The target is protein MG115 from Mycoplasma genitalium.

Target sequence: MFANLIAEKLQKLQLSVATAESVTGGLLAHCLTSIDGASNYFNGGVIAYNNQVKINLLNVQSSTIANHGAVSSFCAREMAVGVKQKFQADVGIACSGIAGSKAVENKAIGLLFFCIIIGNKAYDFEFEMNQNNRKDNIELFTNKILESFHYLLTKLA

Starting minibinder sequence: DKLEEYLKEKVEKSKENPDKIYILEQIKEDKNGNPYSVWYIVLGGRLLKVKASKDAELTLEEIIDLAIQLHGGEADAIAEVITIQ

The two are predicted to dock like this:
């Protein structure tokens, strides 16, 4: 896990982070807060596990969900924008995906969308890998988000 | 669709050759006709698609660096880099 390296970078760069999680269910925030001194960089997060929470708390447009679904790059981007704004963080990270045994929205199990916003720069990711196990998919998704986030932080040097 | 067939082929090939990384750039146009890149990184049976916002575009060198990090640090693992429009 990259949590130690991320924490070091965030503190060196004096950047704050907020997270909006659907499919990962809080595991992303757990990983980011597992490091002593996490209150220096972690502002908070939302577990936006249904569409109404995405709309009401994170200002995701209902038309985005209607047109593209909640499991989409458009929804993940709006979740990241919303949580960054709501927690007044330098970084917003959001994810939506399918970890379970059944496909939803005509989309495959193992599909993950996530967005990382650092300042005014946004990076949209789509990842697909099915470990044929819900818990394994959630862990894999969380690790991919952390790996990508760590990479983006190393670019800021 | 040629892109989808290509990506499926490389995903399967990457399972058979886990030390190899395949990188594909798809050049697309926004609503105003301005070009932007969508990047695909294939390794170990996994596919990662990356798109950056305007003014945050990633270069090929940066995508290669990301791919190497995801692979576990072998710079010589890049087997293929292709651009499609």
């Amino acid at each position: 896990m990259f949590a130690n390296l991320i924490a070091e970078k965030l503190q060196k760069l004096q950047l704050s982070v907020a997270t909006a999680e659907s499919v990962t269910g809080g595991l992303l925030a757990h990983c980011l807060t597992s490091i002593d001194g996490a209150s220096n960089y972690f502002n908070g997060g939302v577990i936006a596990y249904n569409n109404q929470v995405k709309i009401n708390l994170l200002n995701v447009q209902s038309s985005t969900i209607a047109n593209h679904g909640a499991v989409s790059s458009f929804c993940a981007r709006e979740m990241a924008v919303g949580v960054k704004q709501k927690f007044q963080a330098d970084v917003g990270i959001a994810c939506s995906g399918i970890a379970g045994s059944k496909a939803v929205e005509n989309k495959a199990i193992g599909l993950l969308f996530f967005c990382i916003i650092i300042g005014n720069k946004a990076y949209d990711f789509e990842f697909e890998m099915n470990q044929n196990n819900r818990k394994d998919n959630i862990e894999l998704f969380t690790n991919k988000i952390l790996e990508s986030f760590h990479y983006l932080l190393t670019k800021l040097a | 669709d040629k892109l989808e067939e290509y990506l499926k082929e490389k995903v399967e090939k990457s399972k058979e050759n886990p030390d190899k990384i395949y990188i594909l750039e798809q050049i697309k146009e926004d609503k105003n006709g301005n070009p932007y890149s969508v990047w695909y990184i294939v390794l170990g049976g996994r596919l990662l698609k990356v798109k950056a916002s305007k003014d945050a575009e990633l270069t090929l060198e940066e995508i290669i660096d990301l791919a190497i990090q995801l692979h576990g640090g072998e710079a010589d693992a890049i087997a293929e880099v292709i651009t499609i429009q």

All structures and changes in binding described here are computed predictions, and none has been checked by measurement.

The first trial, L47P, is expected to leave affinity about the same. Leu47, on the binder's third strand, makes a backbone hydrogen bond with the target's Glu128. Proline, which has no backbone NH, loses that bond and only grazes the target. The contacts don't explain why this costs so little. The starting design remains the incumbent, the best so far and the base for the next mutation.

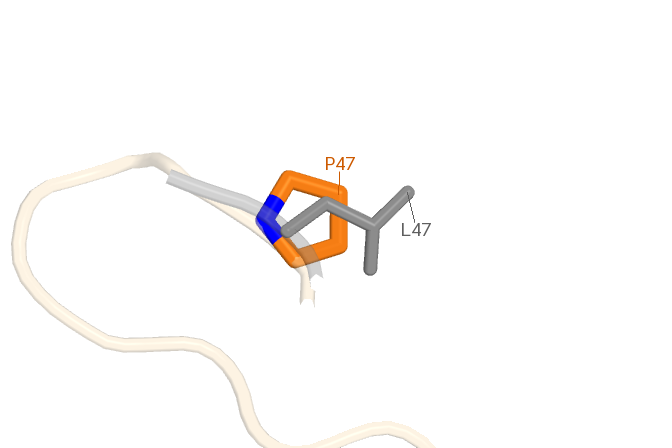
L47P, with the old side chain in gray and the new one in orange; target residues, blue in the close-ups, are too distant to appear here. Dashes in these pictures mark polar contacts in a single prediction; a bond that most other predictions lack is treated as absent in the text.

A56E is expected to reduce affinity sharply. In the loop after that strand, the binder's Ala56 rests against the target's Lys121 and Tyr123. Glutamate forms a salt bridge with Lys121 but loses Tyr123, and the binder's Ser53 gives up a hydrogen bond to the backbone of the target's Ala122. A close fit seems to matter more here than a charge pair, and alanine stays.

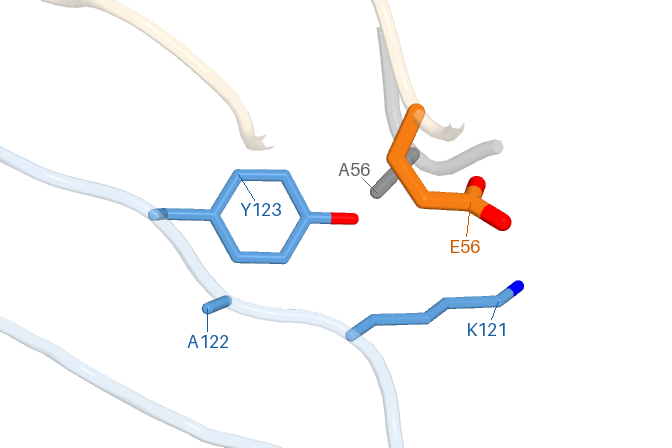
A56E beside the target's Lys121, Ala122 and Tyr123.

With L58Y, a large drop in affinity is expected. Leu58, in the same binder loop, lies against the target's Tyr123 and Lys155. The tyrosine variant cannot be placed reliably on the target, so there are no new contacts to read. Its ring may simply be too bulky for the space.

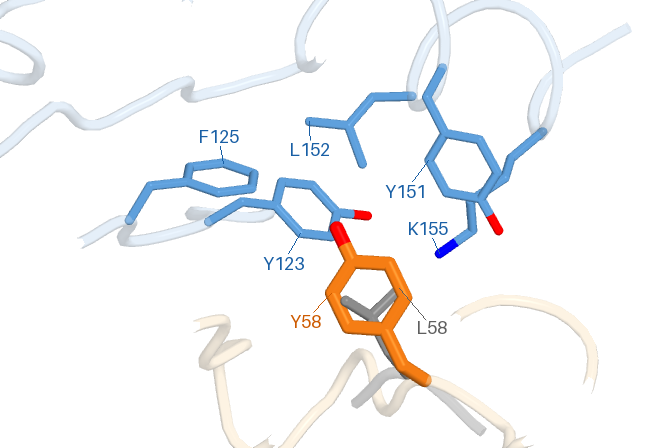
L58Y among the target's Tyr123, Phe125, Tyr151, Leu152 and Lys155.

The mutation D55Q is expected to reduce affinity. The binder's loop residue Asp55 only brushes the target's Lys121, whereas glutamine settles against the target's Asn120. Meanwhile the target's Lys155 loses its contacts with the binder's Leu58 and Glu62 and pairs with Asp65 instead. That rearrangement may outweigh the new contact.

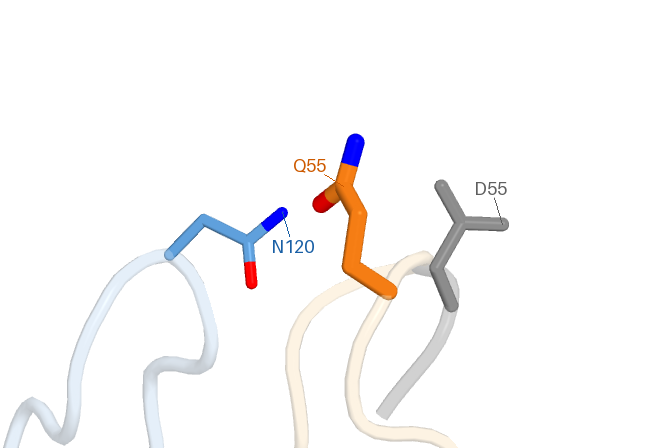
D55Q next to the target's Asn120.

L58Q is expected to reduce affinity greatly. Glutamine puts a polar amide where leucine meets the target's Tyr123 and Lys155, and the model finds no trustworthy binding arrangement. Since tyrosine and glutamine both fare badly, this binder position probably needs a nonpolar side chain of about leucine's size.

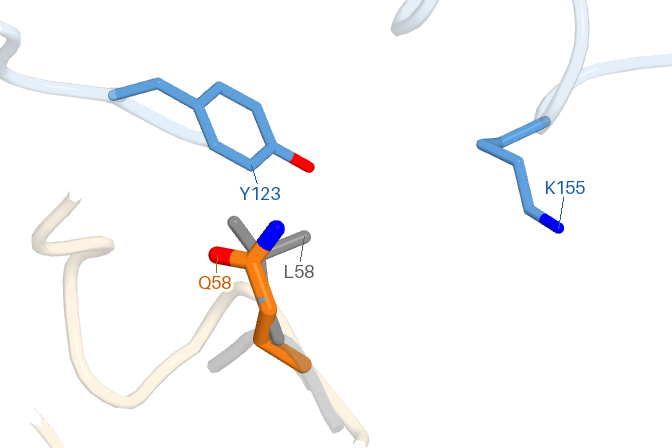
L58Q with the target's Tyr123 and Lys155.

E62N is expected to enhance affinity. On the binder's second helix, Glu62 hydrogen-bonds through its backbone to the target's Tyr151, and both touches and forms a salt bridge with the target's Lys155. The shorter, neutral asparagine keeps everything but the salt bridge. That charge pair appears dispensable, though the contacts offer no reason for the gain. This variant becomes the incumbent.

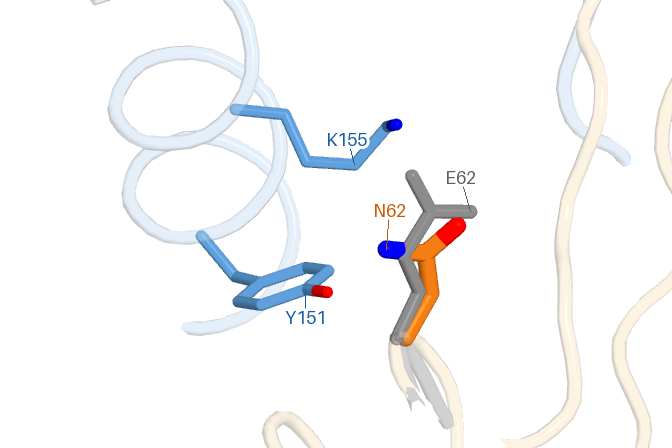
E62N alongside the target's Tyr151 and Lys155.

Next, L66F is expected to enhance affinity. One helical turn along, the binder's Leu66 touches the target's Tyr151. Phenylalanine keeps that contact and also reaches the target's Ser148, although the binder's Asp65 slips away from Tyr151. The broad aromatic ring plausibly covers this face of the target helix more fully. L66F joins E62N in the incumbent.

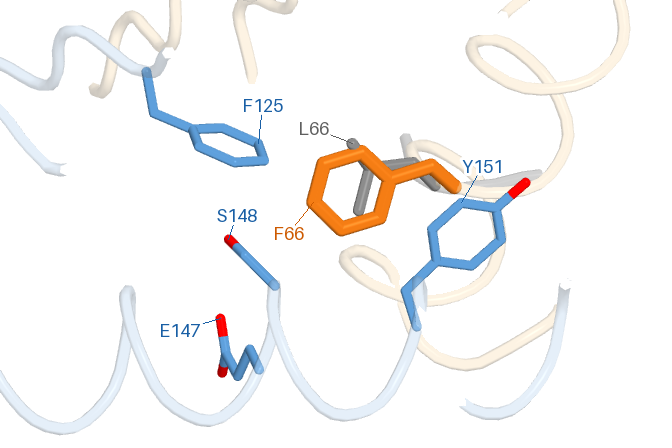
L66F with the target's Phe125, Glu147, Ser148 and Tyr151.

For S53E, the expectation is reduced affinity. Ser53, just past the binder's third strand, holds the backbone of the target's Ala122 through both its own backbone and its hydroxyl. Glutamate trades the hydroxyl's bond for a salt bridge with the target's Arg77, while the bridge from the binder's Lys49 to the target's Glu126 disappears. The small serine may be better at pinning down the end of the strand, and it is retained.

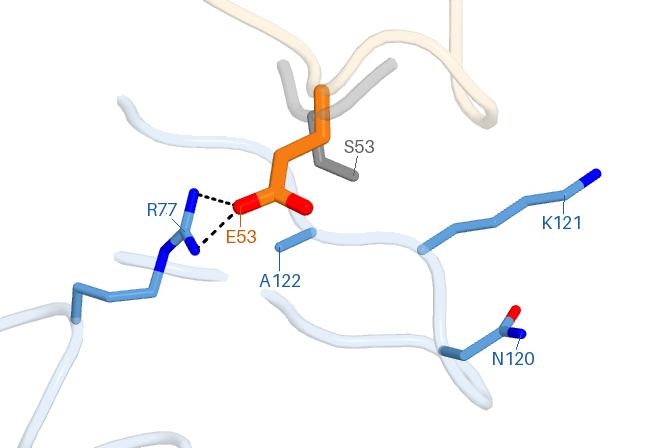
S53E near the target's Arg77, Asn120, Lys121 and Ala122.

K51H is expected to reduce affinity. In the incumbent, Lys51 on the binder's third strand pairs its backbone with the target's Asp124 and leans against that residue. Histidine preserves the backbone bond and replaces the packing with a side-chain hydrogen bond. The contacts give no clear cause for the decline, but they show that an extra hydrogen bond need not help.

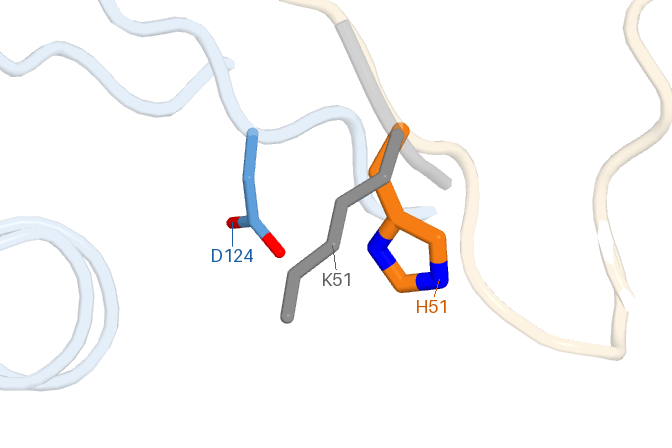
K51H opposite the target's Asp124.

A steep reduction in affinity is expected from G45I. Gly45, in the loop leading into the binder's third strand, has no lasting contact with the target. Isoleucine reaches the target's Met129, while the binder's Lys51 stops leaning on the target's Asp124. These shifts seem too small to explain the loss. Glycine allows backbone angles that a branched residue resists, so the mutation may strain the loop.

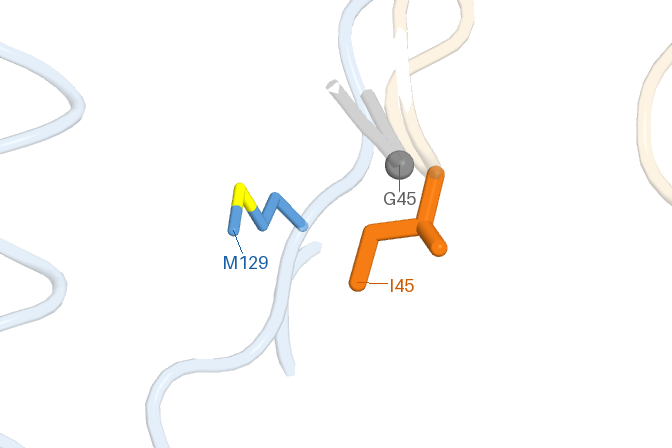
G45I beside the target's Met129.

L47K is expected to enhance affinity slightly. Like leucine, lysine at this binder strand position makes the backbone hydrogen bond with the target's Glu128, but it also lies along the glutamate and forms a salt bridge with it. Adding a complementary charge while preserving the strand pairing probably accounts for the small gain. The incumbent now carries L47K, E62N and L66F.

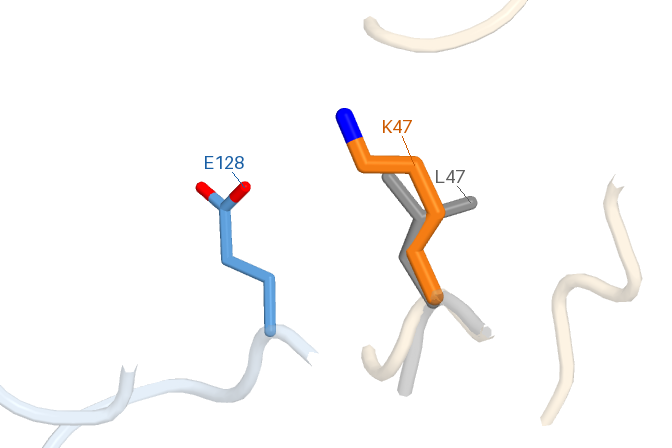
L47K opposite the target's Glu128.

The trial of L70E yields an expected reduction in affinity. Leu70, on the binder's second helix, rests against the target's Glu147. Glutamate keeps that contact and gains a salt bridge with the target's Lys144, but it also brings a negative charge close to Glu147. Repulsion, the loss of a nonpolar surface, or both could be responsible.

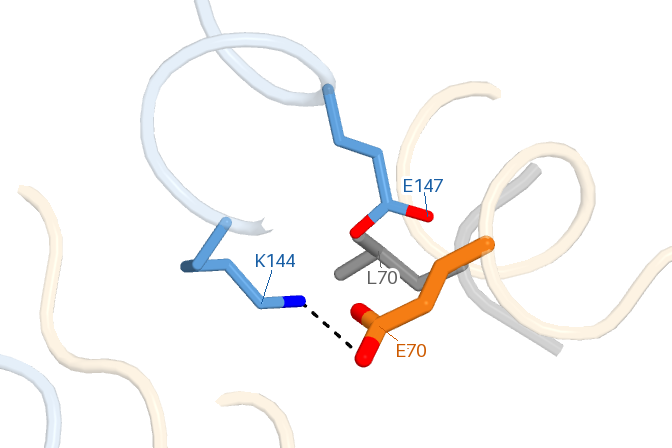
L70E with the target's Lys144 and Glu147.

K51I is expected to leave affinity essentially unchanged. Isoleucine maintains the binder's backbone hydrogen bond with the target's Asp124, so lysine's charge seems unnecessary. Isoleucine is well suited to strands, which might be why it is tolerated where histidine is not. The incumbent keeps Lys51.

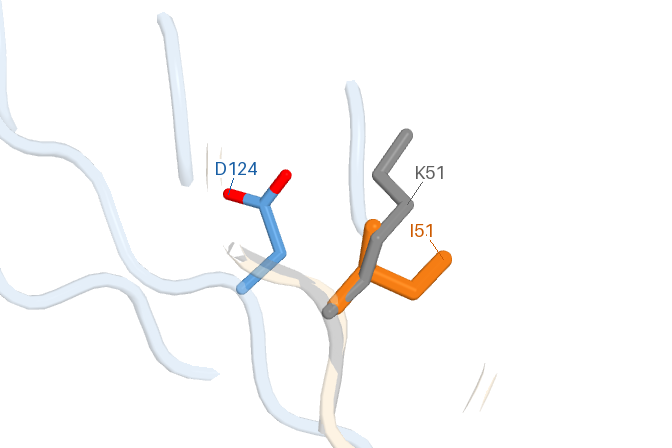
K51I across from the target's Asp124.

L70Q is expected to reduce affinity. Glutamine hydrogen-bonds to the target's Lys144 but gives up leucine's contact with the target's Glu147, and the binder's Leu48 and Leu58 each lose some packing. Because a neutral replacement also falls short, charge repulsion cannot be the whole story at position 70. Leucine's nonpolar surface is the likelier common factor.

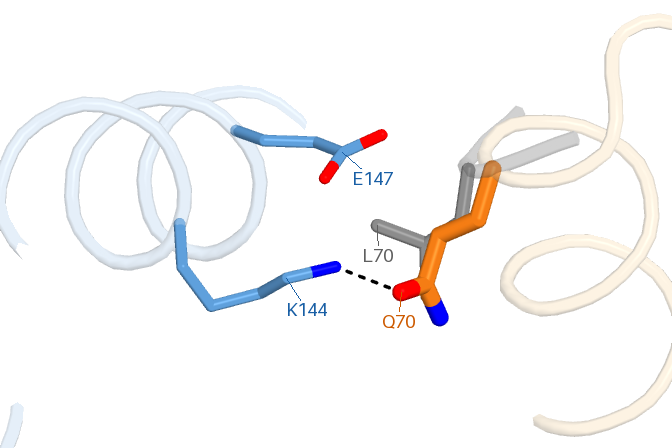
L70Q near the target's Lys144 and Glu147.

With N62M, affinity is expected to dip slightly. Methionine on the binder's helix preserves asparagine's contacts with the target's Tyr151 and Lys155. Farther off, however, the binder's Lys47 loses both its backbone bond and its salt bridge to the target's Glu128. A subtle shift in how the binder sits could explain the dip, and asparagine stays.

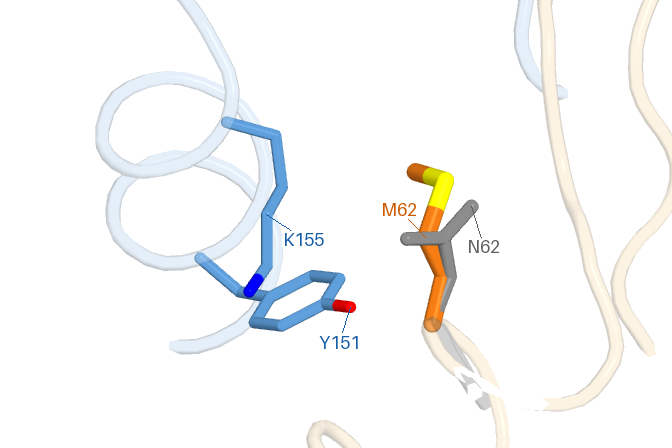
N62M alongside the target's Tyr151 and Lys155.

D65E is expected to make little difference to affinity. Asp65, on the binder's second helix, hardly reaches the target's Tyr151, while the longer glutamate lies against it and makes a hydrogen bond. The cost of ordering a flexible, well-hydrated side chain may cancel the benefit. The incumbent is unchanged.

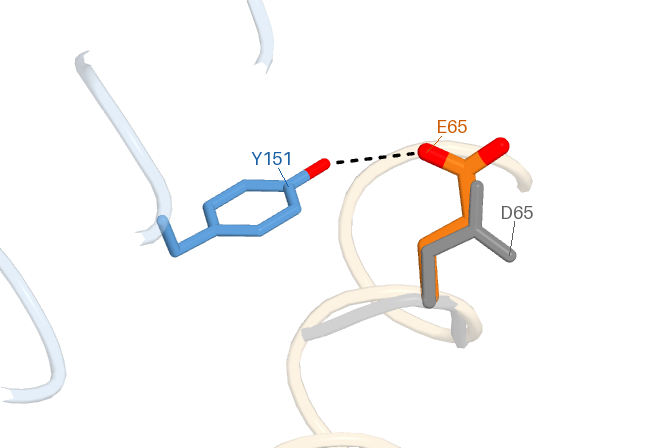
D65E next to the target's Tyr151.

The best design of the series carries L47K, E62N and L66F. Its interface is modelled with confidence, and its affinity is expected to be far higher than that of the starting design.

Final sequence: DKLEEYLKEKVEKSKENPDKIYILEQIKEDKNGNPYSVWYIVLGGRKLKVKASKDAELTLENIIDFAIQLHGGEADAIAEVITIQ

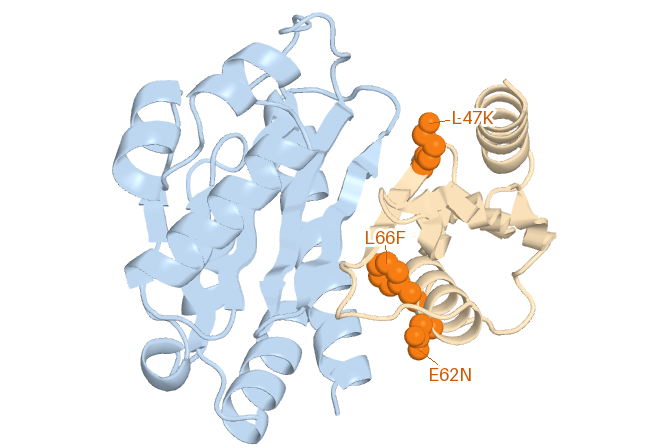
The whole final complex, with the target in pale blue, the binder in pale orange and the side chains changed by L47K, E62N and L66F as orange spheres.

For MG115, the predictions favor a binder that lays a strand alongside the target's own, with binder positions 47, 49, 51 and 53 making backbone hydrogen bonds to the target's Glu128, Glu126, Asp124 and Ala122. Lysines at 47 and 49 complement the two glutamates, position 51 accepts lysine or isoleucine, and a small serine at 53 adds a hydrogen bond of its own. Between them, the binder's nonpolar Leu48, Val50 and Ala52 cover the target's aromatic patch of Phe114, Tyr123, Phe125 and Phe127.

Around that strand, the predictions favor glycine at binder position 45, a small alanine at 56 and leucine at 58. On the binder's helix they favor asparagine at 62 against the target's Lys155, phenylalanine at 66 against the target's Phe125, Ser148 and Tyr151, and leucine at 70 against the target's Glu147.

The mutations most worth avoiding are in the binder's loops: branched bulk at 45, a long charged side chain at 56, and a larger or polar one at 58. Histidine at 51, glutamate at 53, glutamine at 55 and polar residues at 70 are also disfavored. On this target, a new salt bridge or hydrogen bond seldom improves predicted affinity if it disturbs a fit that is already there.